# A helical minibinder against the arginine repressor

The starting design is a 92-residue minibinder that lays its second and third helices against the arginine repressor from Eubacteriales. All structures and outcomes here are model predictions, not experimental results.

Target sequence: MNELEKENVKSRRQKKILELIRRQPIKTQTMLKEYLGPEGIHVTQATLSRDIREMNLIKGVNGEGYIQSGIISKHQISHRLFVLFSMAVRAVEQSGNVVVITCEPGMAASVCSFIDELGWNEIVGTIAGNNTIFVITREGTSYQLAEQFRNISS

Starting binder: SAEVAARRLREAERRFQESLRRAEAEPGSFNLLLDAINDGEEVVVEIKEASPTGYFSPSALSSLLHFVLHSLFQVYLRYERERERERERERE

The predicted pose of the binder on its target:
Amino acid sequence: MNELEKENVKSRRQKKILELIRRQPIKTQTMLKEYLGPEGIHVTQATLSRDIREMNLIKGVNGEGYIQSGIISKHQISHRLFVLFSMAVRAVEQSGNVVVITCEPGMAASVCSFIDELGWNEIVGTIAGNNTIFVITREGTSYQLAEQFRNISS
Amino acid sequence: SAEVAARRLREAERRFQESLRRAEAEPGSFNLLLDAINDGEEVVVEIKEASPTGYFSPSALSSLLHFVLHSLFQVYLRYERERERERERERE
């Protein structure tokens, strides 16, 4: 299994875990494993323990079961907000090591803030005007970044 | 039809404003933040569906989009600030 396939399987599993803990109180790893089985997801306790740590799942107060702490969920929330904000993107172009993103009027600062939250290594820096973002990219990465922004915003 | 798209957008907006209000009242609540994000995503979808019908002016739809995205950004920032305060209290 290549690295992309491993990441996809892990991403699907972790999304299902999040869905399950939101629907009902799940108080133990054993319960979580039992709920995952009918979903077609079969994992060892070791894998589940790593997921709990990576997702920053903690026991809530007053018998709530597992909840996701904000630290790890920040990346998940940031990604969802970025996808949502990308719907305010009108155009993406590249020129040298600069990706130029044109947004709906007044939206550039918000979109740029979420781009910064993604923490992509290919980005050296960003600046936003009223409706335009300049993303300065590392050498040779602007085309790939522009395609990523186009794919998300379509 | 344009009337169906308009009704769906108004319903989505009403739902978003309710979940937004709840998230603003409890800025440290992860689940309320997620509810607001889910409802905001629905409003954006309905804006895209309503746009080609011509029922709403482009400026009205742009203003609503601005409101949704700005409101979600502000609720997210307040959530982050409350989490930082909780970490500070735990260190004390």

From helix 2, the binder's Phe30, Ile37 and Val44 cover a hydrophobic strip formed by target Ile77, Leu81, Leu84 and Met87, while its Asn38 and Glu41 make polar contacts with target Arg80. From helix 3, binder Leu69, Phe73 and Tyr76 extend the covered surface over target Phe85, Met107 and Phe114. Each variant is compared with the parent sequence, the best design up to that point, and every swap is in the binder.

## The Arg80 contact and the face of helix 1

Glu41His, in helix 2, reduces predicted binding. The parent's glutamate forms a salt bridge with target Arg80 and leans on target Leu84, whereas the histidine variant cannot be placed reliably at all. A mostly neutral ring is probably a poor substitute for a carboxylate beside arginine. Glu41 stays.

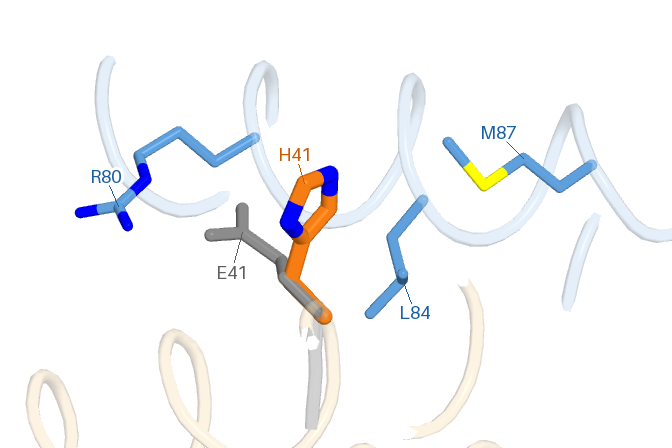
Glu41His laid onto the parent's pose, with the old side chain gray, the new one orange, and target Arg80, Leu84 and Met87 blue. The close-ups each come from a single predicted structure, whose polar contacts are dashed; the discussion ignores those that don't recur across predictions.

With Arg15Asn, in helix 1, predicted binding is improved. The arginine has no lasting partner, but the asparagine rests against target Gln45. On helix 2, binder Asp35, Asp39 and Glu42 pick up target Arg53, Ser49 and Thr30, respectively, although binder Tyr76 lets go of target Glu117. The shorter, neutral side chain may let this polar face settle closer. This becomes the parent sequence.

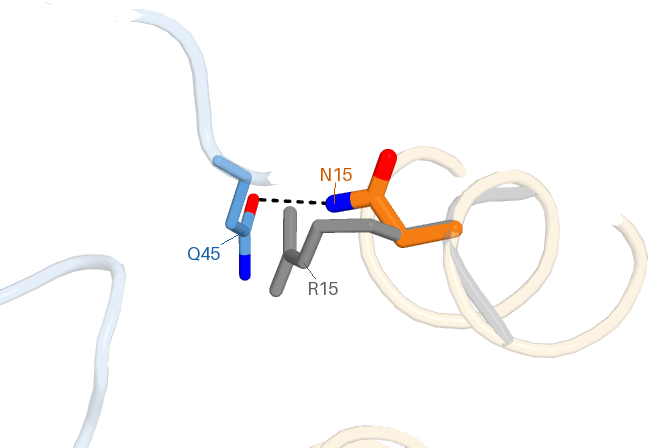
Arg15Asn beside target Gln45, with the old binder laid onto the new pose.

The double swap Glu11Tyr/Leu65Val reduces predicted binding and is dropped. In helix 1, Glu11 pairs with target Lys33 and touches target Gln45; in helix 3, Leu65 meets target Met87. Neither replacement holds a steady contact, the pose shifts, and the salt bridge from binder Arg8 to target Glu34 is among the further losses. The missing charge, the shorter hydrophobic side chain or both could be responsible.

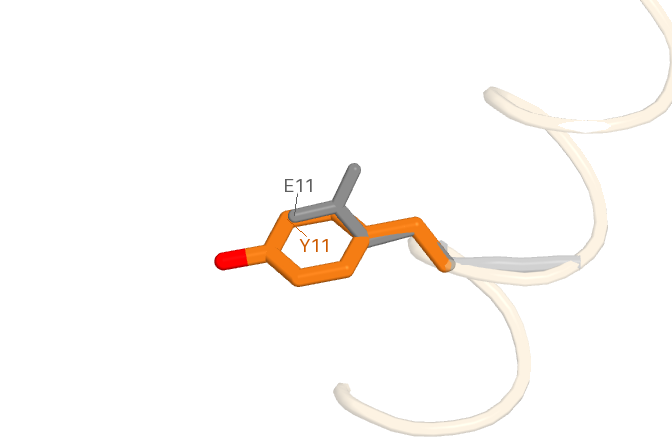
Glu11Tyr, with the old binder laid onto the new pose and no target residue near enough to draw.

Predicted binding is reduced by Glu41Leu. Leucine keeps the contact with target Leu84 and adds target Glu7, but cannot form the salt bridge to Arg80. The binder shifts, engaging target Ser11 and Lys15 while giving up target Glu34 and Arg53. Taken with the histidine result, this suggests that the charge of binder Glu41 helps hold the interface in register. The parent sequence stands.

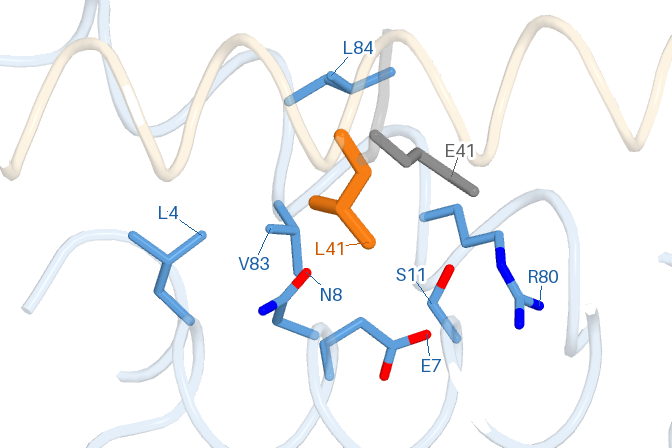
Glu41Leu among target Leu4, Glu7, Asn8, Ser11, Arg80, Val83 and Leu84.

## Helix 3 and the patch around target Phe85

Leu32Phe/Phe73Tyr improves predicted binding, and both swaps are carried forward. Position 32, in helix 2, has no consistent target contact with either side chain. In helix 3, Tyr73 lies against target Phe85, Ser110, Ser113 and Phe114, just as the phenylalanine does, while binder Tyr76 regains its hydrogen bond to target Glu117. A hydroxyl may suit a patch edged by serines, but the gain cannot be assigned to either swap alone.

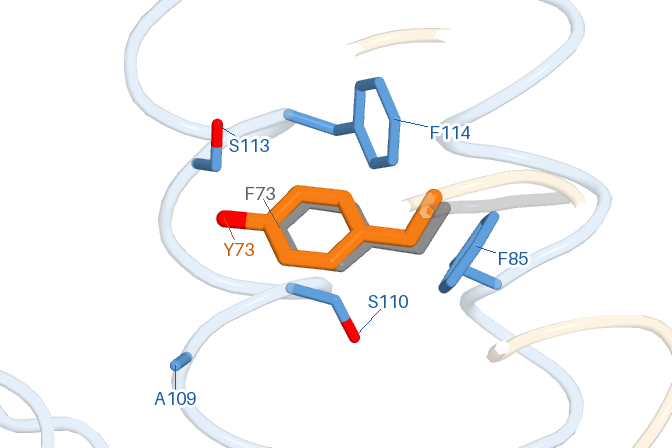
Phe73Tyr with target Phe85, Ala109, Ser110, Ser113 and Phe114.

Leu69Lys, a turn away on helix 3, sharply reduces predicted binding. The leucine nestles among target Leu84, Phe85 and Met107; with lysine, no dependable complex emerges. The likely cost is pressing a charged amine into an oily patch that cannot replace the water around it. Leu69 is retained.

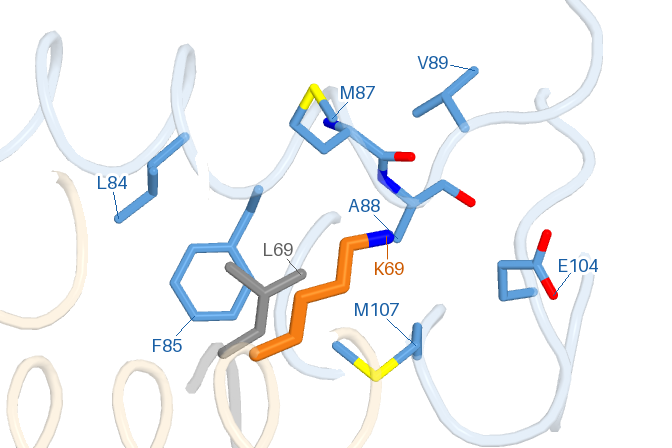
Leu69Lys laid onto the parent's pose, with target Leu84, Phe85, Met87, Ala88, Val89, Glu104 and Met107.

For Tyr73Val, predicted binding is reduced. Valine still touches target Phe85, Ser110 and Phe114 but no longer reaches Ser113, and binder Tyr76 loses its hydrogen bond to target Glu117. New contacts from binder His70, Leu72 and Leu77 apparently do not compensate. A broad ring probably covers this patch better than a small branched side chain, and Tyr73 stays.

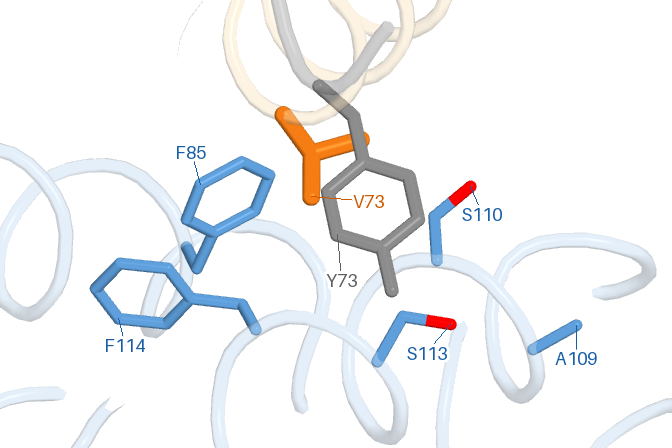
Tyr73Val facing target Phe85, Ala109, Ser110, Ser113 and Phe114.

## The surfaces around target Gln29 and Leu81

Glu42Asp, in helix 2, improves predicted binding and gives the new parent sequence. Both acids touch target Thr28 and hydrogen-bond to the backbone of target Gln29, but aspartate adds a hydrogen bond to that residue's side chain and a salt bridge with target Lys59. Removing a methylene seems to position the same charge better. Among other rearrangements, binder Arg22 no longer sits close to target Arg50, which may ease a repulsion.

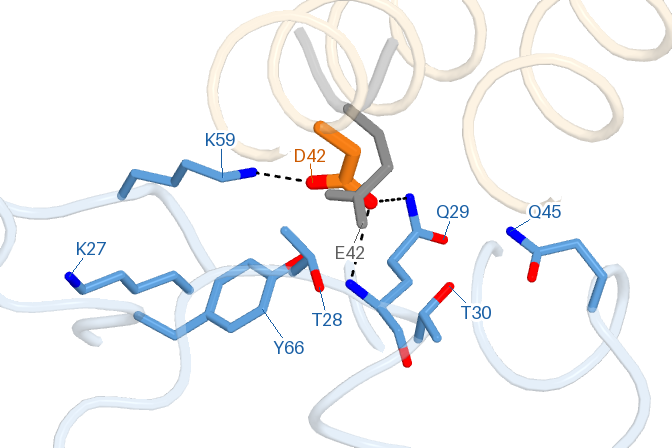
Glu42Asp with target Lys27, Thr28, Gln29, Thr30, Gln45, Lys59 and Tyr66.

Combining Arg8Met/Leu72Phe greatly reduces predicted binding. In helix 1, Met8 keeps the contact with target Thr30 and adds Met31, but forfeits the salt bridge to target Glu34. In helix 3, Leu72 only grazes target Leu84, whereas Phe72 presses against target Leu81, Leu84 and Phe85. Binder Asn15 and Tyr76 also lose contacts. The missing charge pair could be to blame, or the larger ring could disturb the fit. Neither swap is kept.

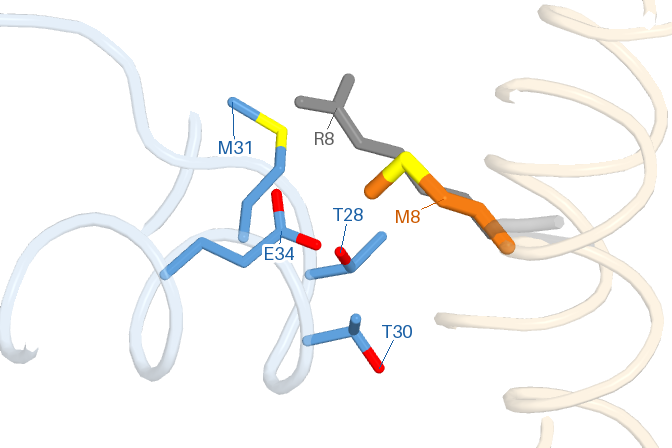
Arg8Met near target Thr28, Thr30, Met31 and Glu34.

Ile37Leu, in helix 2, leaves predicted binding strongly reduced. Isoleucine sits on target Ile77 and Leu81, while leucine trades Ile77 for Arg80. Farther off, binder Arg8, Asn15 and Val45 lose interactions with target Thr30, Gln45 and Lys59, respectively. Since the two side chains are isomers, shape is the likely cause, with isoleucine's branch near the backbone perhaps helping to seat the helix. Ile37 remains.

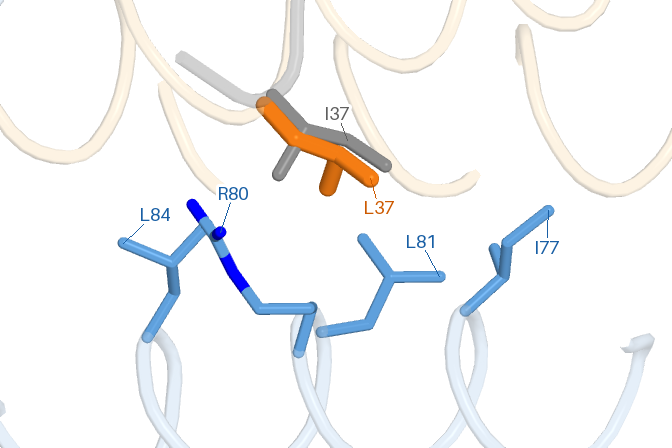
Ile37Leu with target Ile77, Arg80, Leu81 and Leu84, the old binder laid onto the new pose.

## The flanks of the interface

Predicted binding is essentially unchanged by His70Phe, in helix 3. Neither ring makes a persistent contact with the target, so the added hydrophobicity presumably has little to act on. The parent sequence keeps His70.

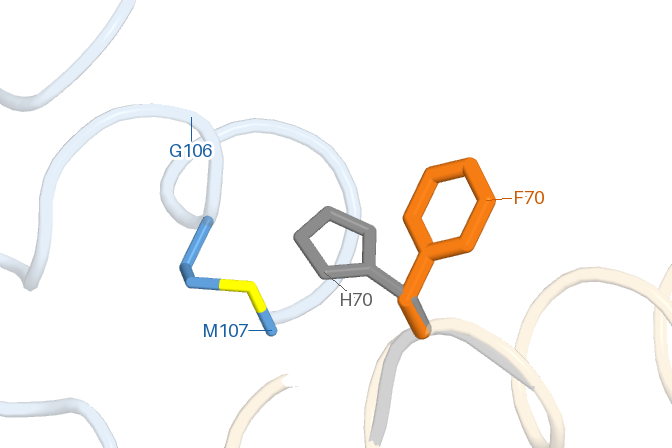
His70Phe near target Gly106 and Met107.

Asp39Ala/Pro58Ala reduces predicted binding and is set aside. In helix 2, Asp39 hydrogen-bonds to target Gln29, and alanine offers nothing in its place. Position 58, in helix 3, has no steady partner before or after. Binder Val45 and Tyr76 slip off target Lys59 and Lys74, though binder Leu72 gains target Leu81. The lost hydrogen bond is a plausible cause, but removing the proline could also affect the binder's backbone.

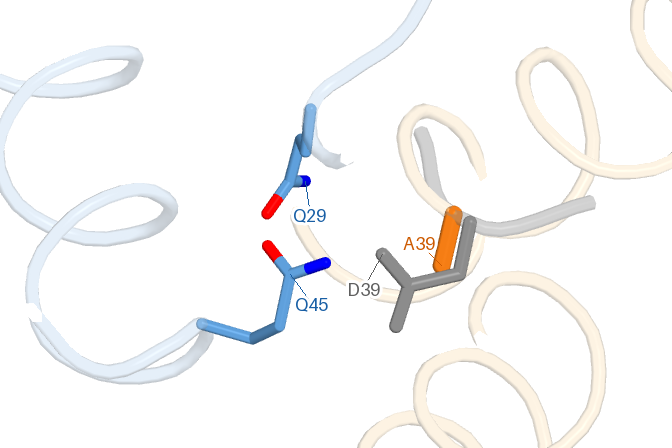
Asp39Ala beside target Gln29 and Gln45.

With Asn15Gln/Asp35Trp, predicted binding is greatly reduced. In the parent sequence, Asn15 on helix 1 hydrogen-bonds to target Gln45, and Asp35 on helix 2 forms a salt bridge with target Arg53. The variant finds no convincing placement. Glutamine may overshoot its partner, and tryptophan replaces a charge with bulk, but the two effects cannot be separated. Both swaps are discarded.

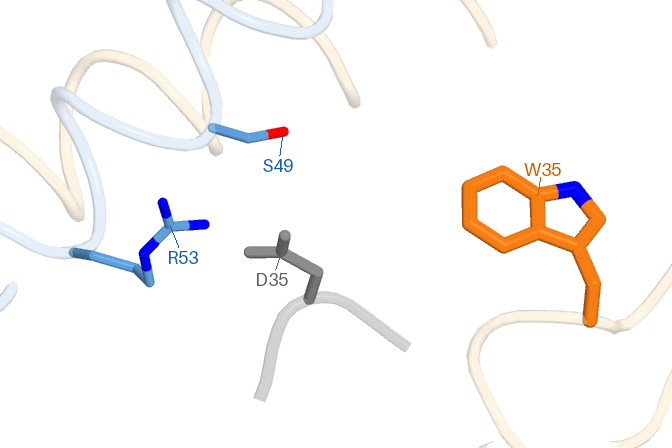
Asp35Trp laid onto the parent's pose, next to target Ser49 and Arg53.

Glu11Arg/Glu49Gly reduces predicted binding by a wide margin. Binder Glu11 touches target Thr30 and pairs with target Lys33, while Glu49, in helix 2, pairs with target Lys27. Without these acids, the binder's position becomes uncertain. Arginine could repel the lysine, and glycine could loosen the helix as well as removing a salt bridge, so either swap may contribute. Both glutamates stay.

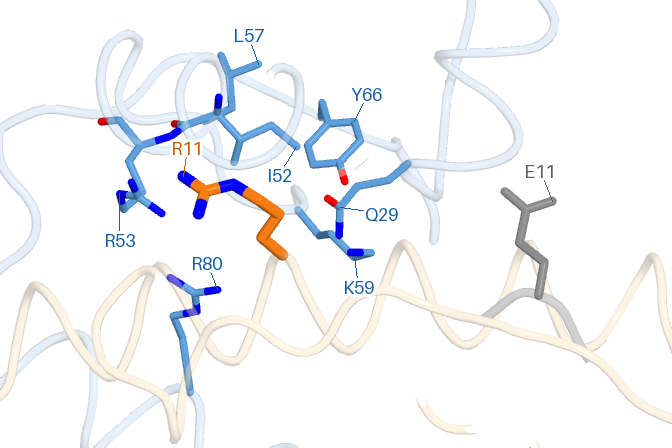
Glu11Arg laid onto the parent's pose, with target Gln29, Ile52, Arg53, Leu57, Lys59, Tyr66 and Arg80.

Asn31Trp, in helix 2, leaves predicted binding about the same. Either side chain lies against target Arg53, but with tryptophan, binder Phe30 loses target Ile77 and binder Leu34 loses target Arg53 and Ile72. Any benefit of an indole beside arginine may be offset by those losses. Asn31 is kept.

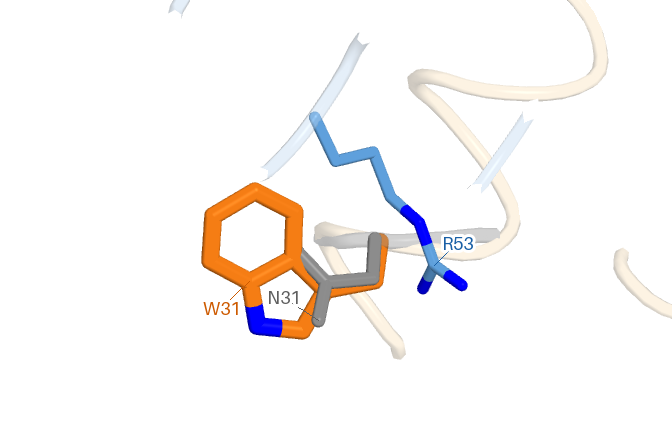
Asn31Trp alongside target Arg53.

## The whole interface

The best design carries Arg15Asn/Leu32Phe/Glu42Asp/Phe73Tyr. Its predicted binding is greatly improved over the start, and its interface is modelled with confidence.

Final binder: SAEVAARRLREAERNFQESLRRAEAEPGSFNFLLDAINDGEDVVVEIKEASPTGYFSPSALSSLLHFVLHSLYQVYLRYERERERERERERE

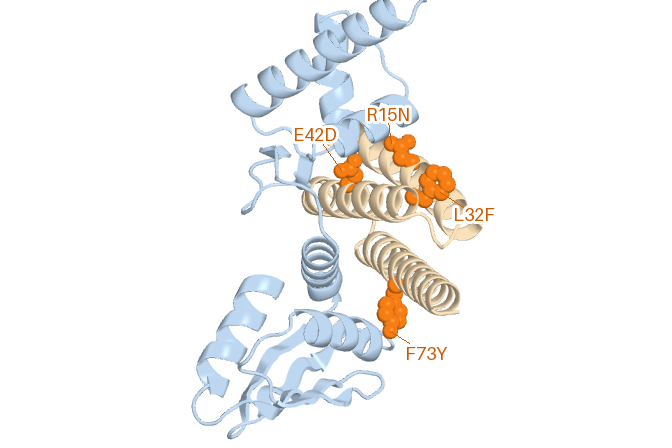
The final complex, with the target pale blue, the binder pale orange, and side chains that differ from the start as orange spheres.

The predictions favor a closely fitted hydrophobic core: isoleucine at binder position 37 against target Ile77 and Leu81, leucine at 69 against target Leu84, Phe85 and Met107, and an aromatic ring at 73 over target Phe85 and Phe114, with binder Tyr76 alongside.

Around that core, they favor acids facing the target's basic residues, most clearly binder Glu41 at target Arg80 and the shorter Asp42 at target Lys59. A compact asparagine at binder position 15 suits target Gln45. Binder Arg8, Glu11, Asp35, Asp39 and Glu49 also have complementary polar partners and look worth keeping, as does Leu65, though the evidence for these comes only from double swaps.

Binder positions 31 and 70 accept aromatic replacements without predicted gain. The predictions argue against a positive charge at 69, losing the acid at 41, shrinking the ring at 73 to valine, and treating leucine as interchangeable with isoleucine at 37.